# Shaping an antibody Fv against CutA

Let's begin with the surface our antibody covers on the cation tolerance protein CutA, from the Parcubacteria group. It consists of two helical stretches and their neighboring loops, rich in charged side chains, with a methionine and a pair of histidines among them. Every structure and binding outcome here comes from computation, with nothing measured.

Here is the target: MVLIYTTCRDTKEAVNLGTMILKERLASCVNLWPIQTIYHGKNEGELKNELEAVLMIKTMETKIADIEELISKHHSYAIPYIGAIDIRRFNRSYREWMTTVIKQ

And here is the starting Fv: VH: EVKLLESGGGLVKPGGSLKLSCTASGILLSGIMVSWVRQIPEKRLEWVASISIRGKIYYPDSVAGRFTISRDNVRNILYLQMSSLRSEDTALYYCARAPQFDYWGQGTLVTVSS VL: DIVMTQAAFSNPVTLGTSASISCRSTKSILSSSGISFLYWYLQKPGQSPQLLIYQTDMRASGVPNRFSSSGSGTDFTLRISRVEAEDVGVYYCAQETDDLHTFGGGTKLEIK

Computed backbone of the complex, before any changes:
Amino acid sequence: MVLIYTTCRDTKEAVNLGTMILKERLASCVNLWPIQTIYHGKNEGELKNELEAVLMIKTMETKIADIEELISKHHSYAIPYIGAIDIRRFNRSYREWMTTVIKQ
Amino acid sequence: EVKLLESGGGLVKPGGSLKLSCTASGILLSGIMVSWVRQIPEKRLEWVASISIRGKIYYPDSVAGRFTISRDNVRNILYLQMSSLRSEDTALYYCARAPQFDYWGQGTLVTVSS
Amino acid sequence: DIVMTQAAFSNPVTLGTSASISCRSTKSILSSSGISFLYWYLQKPGQSPQLLIYQTDMRASGVPNRFSSSGSGTDFTLRISRVEAEDVGVYYCAQETDDLHTFGGGTKLEIK
């Protein structure tokens, strides 16, 4: 069981990517929320500050590659951050539900 | 900064072959879907090939069987091998990041003429 | 094949007023996810195309909010509020369905 974490330009992009992922039955559920991001600008010593959105995807290890390709294909960023986080376990009833909605 | 630079265009006779290159910097071609798009000067745009992150390849019927897209992930270069060229293949050839085509090169001109 | 149709010229507009550019497909481009993968590009003279809109109504990075787009299925419209001189060029729509792309013929924006 994994959580896939990515950031989007805004919540609208997060909704669009999340909807594609769920319609393809690659994940059971997505969560998304606005965030503030601070990162290094192109000038030395420059720090940039902007609003983004998180897209968090609840899925199985076997779906990581398909989700990464889908996100990379449709993401507005040239190099989107896409991380997979191992989950030691979900509770049993939630795990059982996930297997009914994610395609084999 | 992402930069795409096409090269290898030129004059070729009908039935001939030509190999185009697109050198990428600031982005890894192995991590994106990348395409060739051609343009009859200041007129119609036409998509001609794509290669996905996982190596799936797509062509329109107009070039299928005549054009081959490939990439060299070590050198970060995209290729288009064109064969059985016809006058209607005369165009400015761009490489671009697919599917949005939000990054384009400057294009390389291919002229197919007797 | 999905054909994208545009008029070759827009109705001429006065600077500071609004313009609309239409694009029509021969069949629906609505995907199974409920998103139409429709794109708008501006090509200024002597330049490569630049992305304005993706996924029907999402503005690309750096594109002013005076550019907007709407539509679904087969009929799509790009709207430019407060047209500026730098908006002159050819506007292309394009669609993606099953990783295959087709472009409209382009619409030249005319300013009086």

Numbering runs sequentially along each chain. Binder residues are marked VH or VL, and we compare each candidate with the best design so far.

## VH Q100F

We start in CDR-H3, where VH Q100 hydrogen-bonds to the backbone of target H74 and H75. I'd call Q100F a predicted winner for binding, and we carry it forward.

The phenylalanine packs against target H74, H75 and S76. Broad ring contact seems to be worth more here than the glutamine's hydrogen bonds, even though VH R97 also loses its bond to the target's Y77 backbone.

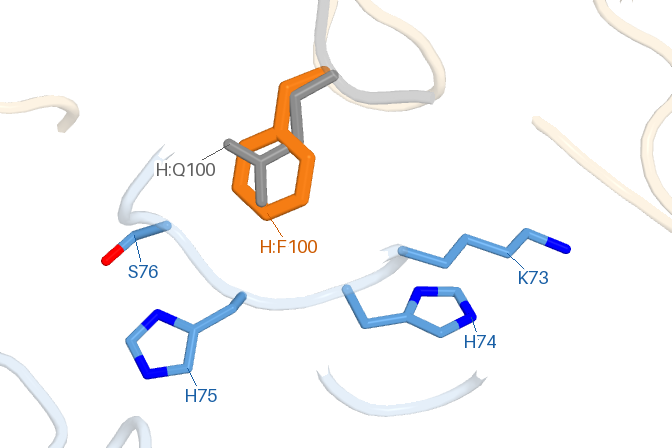
VH Q100F beside target K73, H74, H75 and S76, with the old side chain gray, the new one orange and the target's residues blue. Each close-up shows one of several predicted models, with close polar atoms joined by dashes; some don't hold up in repeat predictions, and the text doesn't count them.

## VH I32M

In CDR-H1, VH I32 only grazes target A78. If I32M is introduced, binding is expected to stay about the same.

The methionine finds no lasting contact, so there is probably little at stake here. We keep the isoleucine.

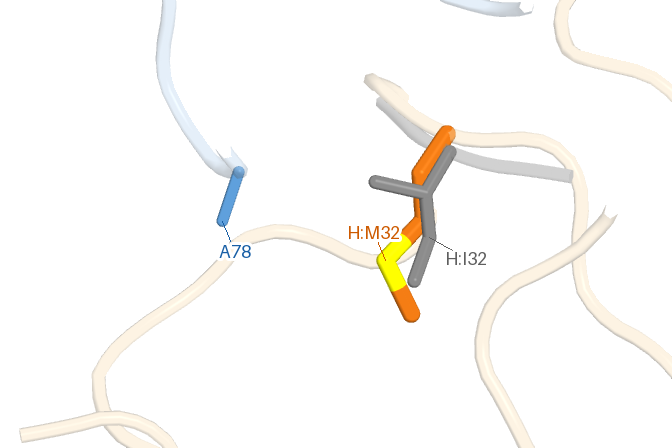
VH I32M near target A78.

## VH I57T + VL S33W

VH I57, in CDR-H2, has no regular contact with the target, while VL S33, in CDR-L1, rests against target M20 and K23. Think of this pair as a predicted upgrade to binding. Both substitutions stay.

The threonine still makes no lasting contact, but the tryptophan spreads over target M20, K23, E24 and H74 and hydrogen-bonds to E24. That wider coverage is the likelier explanation, although the pair doesn't let us separate the two effects.

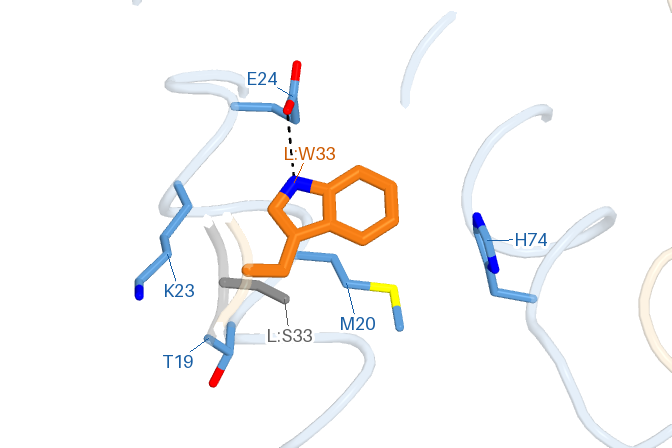
VL S33W with target T19, M20, K23, E24 and H74.

## VL D99N

Over in CDR-L3, VL D99 forms a salt bridge with target K73. I'd call D99N neutral for predicted binding, so the aspartate remains.

The asparagine hydrogen-bonds to the same lysine. Apparently a polar partner is enough at this position, with or without a charge.

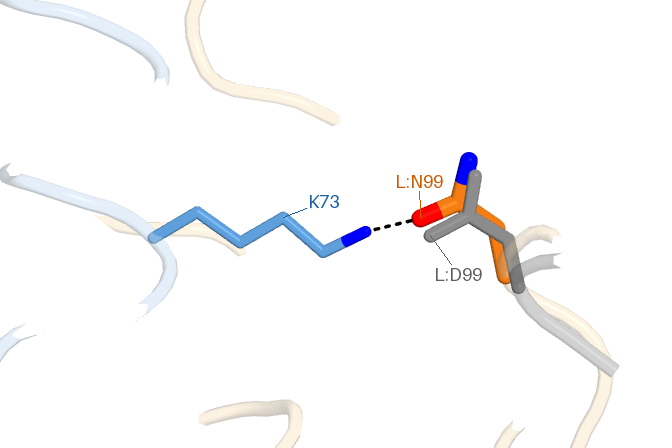
VL D99N beside target K73.

## VH M33F

VH M33, in CDR-H1, lies against that same target K73. If M33F goes in, modelled binding stays about the same, and we don't adopt it.

The ring touches target E69 as well as K73. Elsewhere, VL E96 regains a salt bridge to K73 seen in the starting design, and VL Y54 meets target S76. Notice that extra contacts needn't add up to a better prediction.

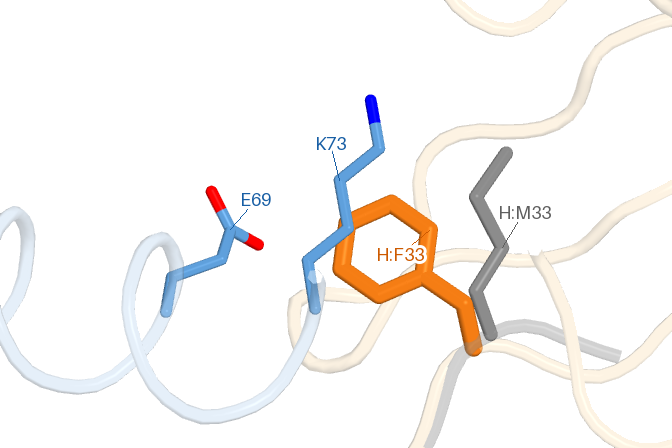
VH M33F with target E69 and K73.

## VL Y54R + D57V + R59S

Framework residue VL Y54 hydrogen-bonds to target R9. In CDR-L2, VL D57 forms a salt bridge with target K12, and VL R59 bonds to R9 through its backbone. Think of this trio as a major downgrade to predicted binding.

The new arginine pairs with target E13 and bonds to the H74 backbone, but it also sits close to the positively charged R9. The valine loses the salt bridge, while the serine keeps the backbone bond. Repulsion and the lost charge pair may both contribute.

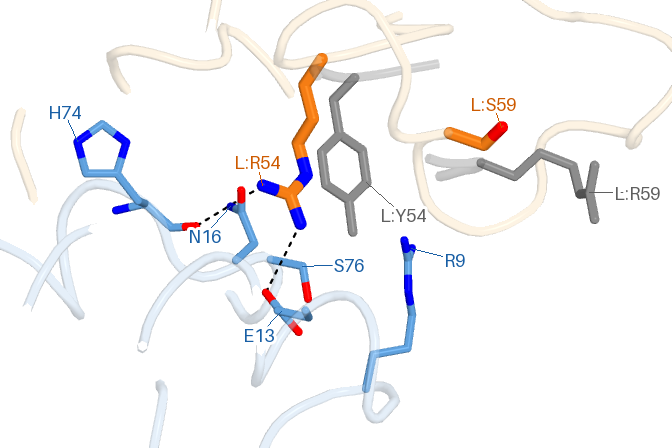
VL Y54R and R59S with target R9, E13, N16, H74 and S76.

## VL F37W

Back in CDR-L1, VL F37 nestles against target M20 and H74. I'd call F37W a loser for predicted binding, by a wide margin.

The tryptophan touches the same two residues, so the contacts don't explain the drop. Perhaps the larger ring fits this space poorly.

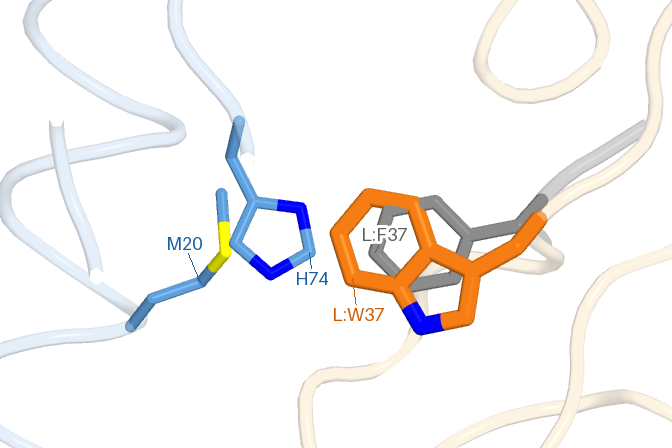
VL F37W against target M20 and H74.

## VH F100Y + VL F37I

Now take two rings together: VH F100, on target H74, H75 and S76, and VL F37, on M20 and H74. If these substitutions are introduced, binding is predicted to weaken sharply.

The tyrosine keeps H74 and H75 and bonds to the H74 backbone, but loses S76. The isoleucine has no lasting hold on the target. I suspect the missing VL ring matters, though the tyrosine could share the blame.

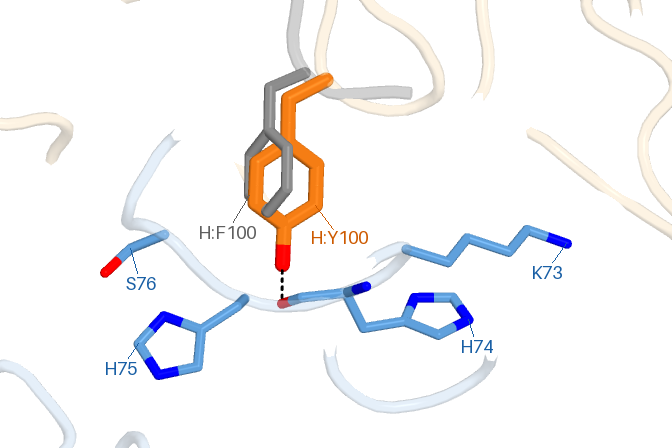
VH F100Y with target K73, H74, H75 and S76.

## VH S30N + VH F100H + VL S32D

VH S30, in CDR-H1, makes no regular contact, and VL S32, in CDR-L1, just brushes target K23. VH F100 covers target H74 through S76. Think of this set as a downgrade to computed binding.

The two peripheral positions gain nothing. The histidine packs only against H74, and VH R97 loses its bond to the target's S76 backbone. A smaller, more polar ring may cover this loop less well.

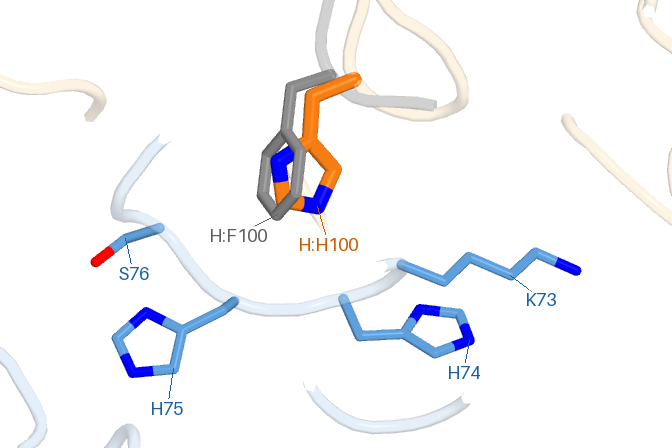
VH F100H with target K73, H74, H75 and S76.

## VH I53Q + VL G34V

VH I53, in CDR-H2, leans on target E69 and S72, while VL G34, in CDR-L1, skims target K23. I'd call this pair a heavy loser for predicted binding.

The glutamine only grazes E69, S72 and K73, and neighboring VH R54 stops packing against E69. The valine makes no lasting contact. Lost packing could explain this, as could strain from replacing a flexible loop glycine.

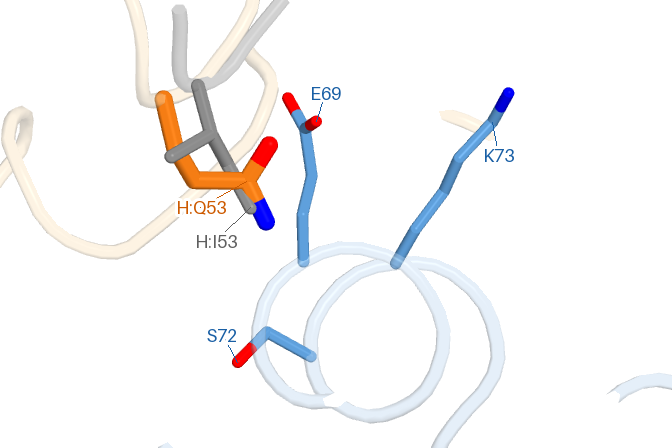
VH I53Q near target E69, S72 and K73.

## VH G31E + VH R97K + VL Y54G

VH G31, in CDR-H1, brushes target S72. VH R97, in CDR-H3, bonds to the backbone of target H75 and S76 and rests on A78, while VL Y54 bonds to target R9. If all three substitutions go in, binding is expected to weaken.

The glutamate adds no firm contact, and the glycine loses R9. The lysine keeps A78 but neither backbone bond, plausibly because it lacks arginine's broad fan of hydrogen-bond donors. We can't assign the loss to one change.

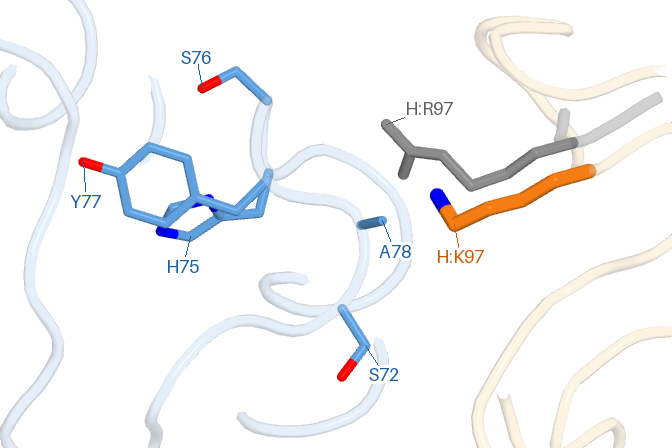
VH R97K with target S72, H75, S76, Y77 and A78.

## VH F100H + VL D57L

This candidate replaces VH F100, on the target's histidine pair and S76, together with VL D57, the salt-bridge partner of target K12. Think of it as a predicted downgrade to binding.

Again the histidine packs only against H74, and the leucine merely brushes K12. Less packing and a missing charge pair are both plausible costs.

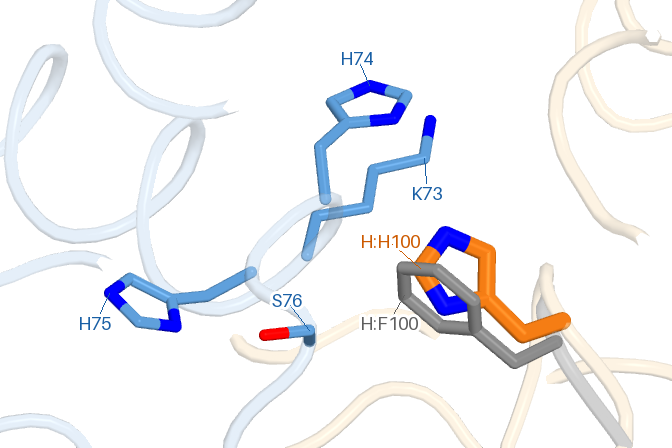
VH F100H beside target K73, H74, H75 and S76.

## VH G31R + VL W33T

VH G31 sits lightly by target S72, while VL W33 spans target M20, K23, E24 and H74. I'd call this combination a big loser for modelled binding.

The arginine still only grazes S72. The threonine retains M20 and K23 but loses E24 and H74. Reduced coverage probably hurts, and replacing the glycine may add to it.

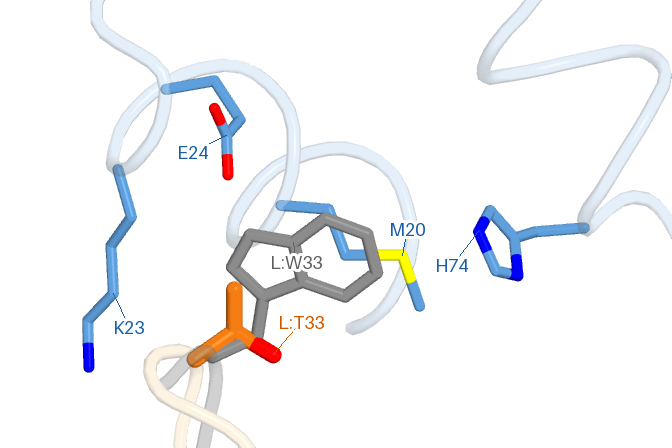
VL W33T with target M20, K23, E24 and H74.

## VL W33T + D99N

Here the same VL W33 substitution accompanies a change at VL D99, which pairs with target K73. If both are introduced, predicted binding weakens.

The threonine again reaches only M20 and K23, while the asparagine hydrogen-bonds to K73. Since D99N alone was neutral, losing the tryptophan is the likely cause.

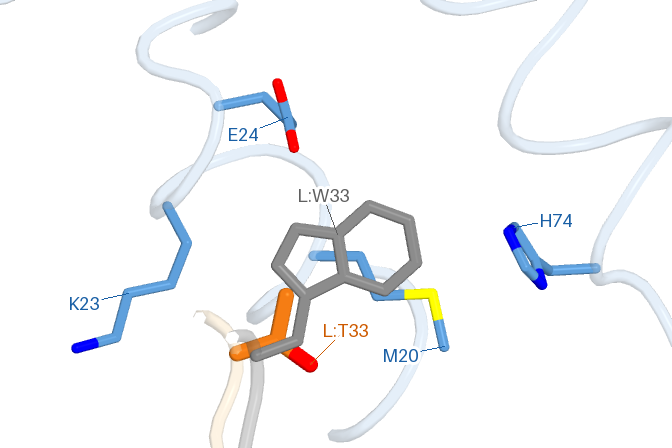
VL W33T beside target M20, K23, E24 and H74.

## VH F100L + VH D102L + VL R59M

In CDR-H3, VH F100 covers target H74 through S76, and VH D102 grazes S76. VL R59 makes its backbone bond to target R9. Think of this trio as a steep downgrade in expected binding.

The methionine preserves that bond, but both leucines touch the target only faintly, and VH R97 shifts its backbone bonds. This suggests that hydrophobicity can't stand in for a flat ring at VH 100, though the other substitutions cloud the comparison.

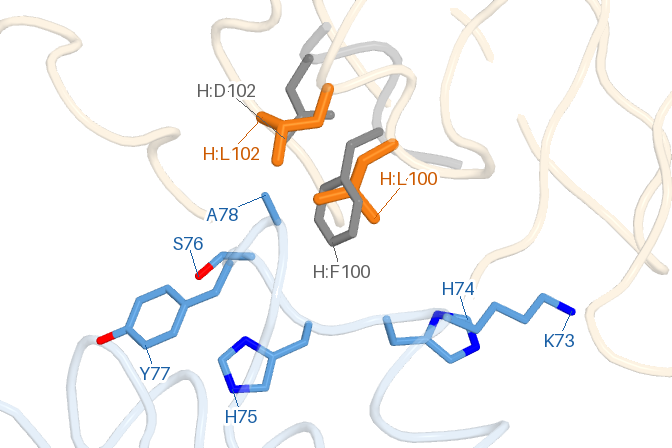
VH F100L and D102L with target K73, H74, H75, S76, Y77 and A78.

## VH M33F + VL I35N + VL D99N

VH M33 packs against target K73, and VL D99 pairs with its charge. VL I35, in CDR-L1, rests on target N16. I'd call this combination a predicted winner, and we keep all three.

The phenylalanine covers E69 and K73, while VL N99 and VL E96 engage the lysine's tip. VL N35 has no lasting contact, but VL W33 now reaches target N16 and T19, giving up E24. M33F and D99N were each neutral alone, so the gain may come from I35N letting the tryptophan resettle, or from the substitutions acting together.

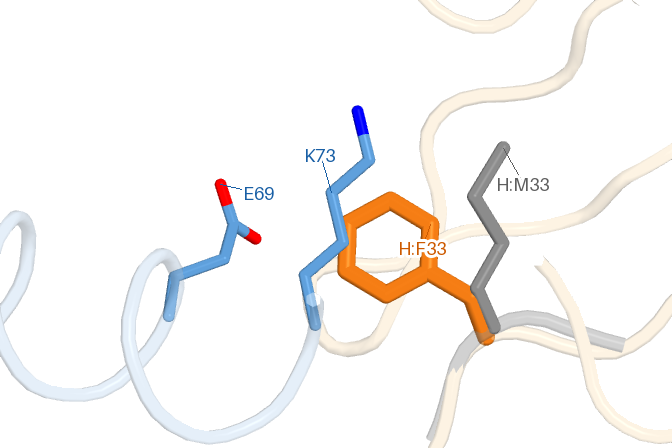
VH M33F against target E69 and K73.

## What this target wants

The best design overall carries VH M33F + I57T + Q100F and VL S33W + I35N + D99N. Its predicted binding is far better than the starting design's, and its interface is modelled with confidence.

Here is its sequence: VH: EVKLLESGGGLVKPGGSLKLSCTASGILLSGIFVSWVRQIPEKRLEWVASISIRGKTYYPDSVAGRFTISRDNVRNILYLQMSSLRSEDTALYYCARAPFFDYWGQGTLVTVSS VL: DIVMTQAAFSNPVTLGTSASISCRSTKSILSSWGNSFLYWYLQKPGQSPQLLIYQTDMRASGVPNRFSSSGSGTDFTLRISRVEAEDVGVYYCAQETDNLHTFGGGTKLEIK

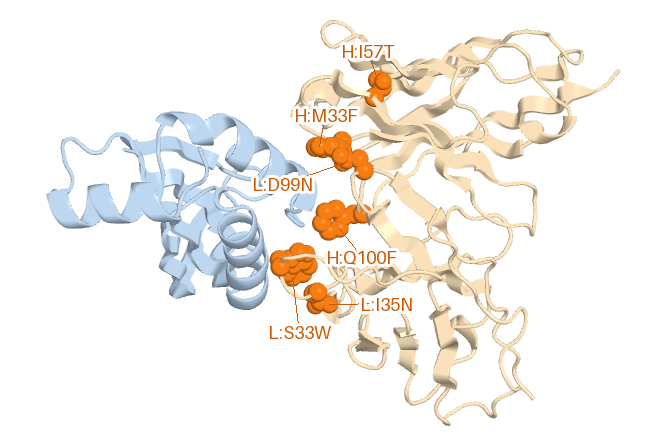
The whole final complex, with the target pale blue, the binder pale orange and side chains that differ from the start as orange spheres.

The predictions favor well-fitted aromatic rings: phenylalanine at VH 100 against target H74 through S76, phenylalanine at VL 37 against M20 and H74, and tryptophan at VL 33 over the M20 helix. Around target K73, they favor packing from VH P99 and VH F33, with polar partners at VL 96 and VL 99, where asparagine suffices.

The favored design also keeps VH R54 paired with target D66 and E69, VH R97 on the S76 backbone, VH I27 and VH Y103 on A78, and VL Y54 bonded to R9.

The predictions discourage enlarging VL F37 or shrinking VL W33. With less certainty, because those substitutions came in groups, they argue against replacing VH F100, VH I53 or VH R97, losing the acid at VL 57, placing positive charge beside target R9, or adding bulk at the loop glycines.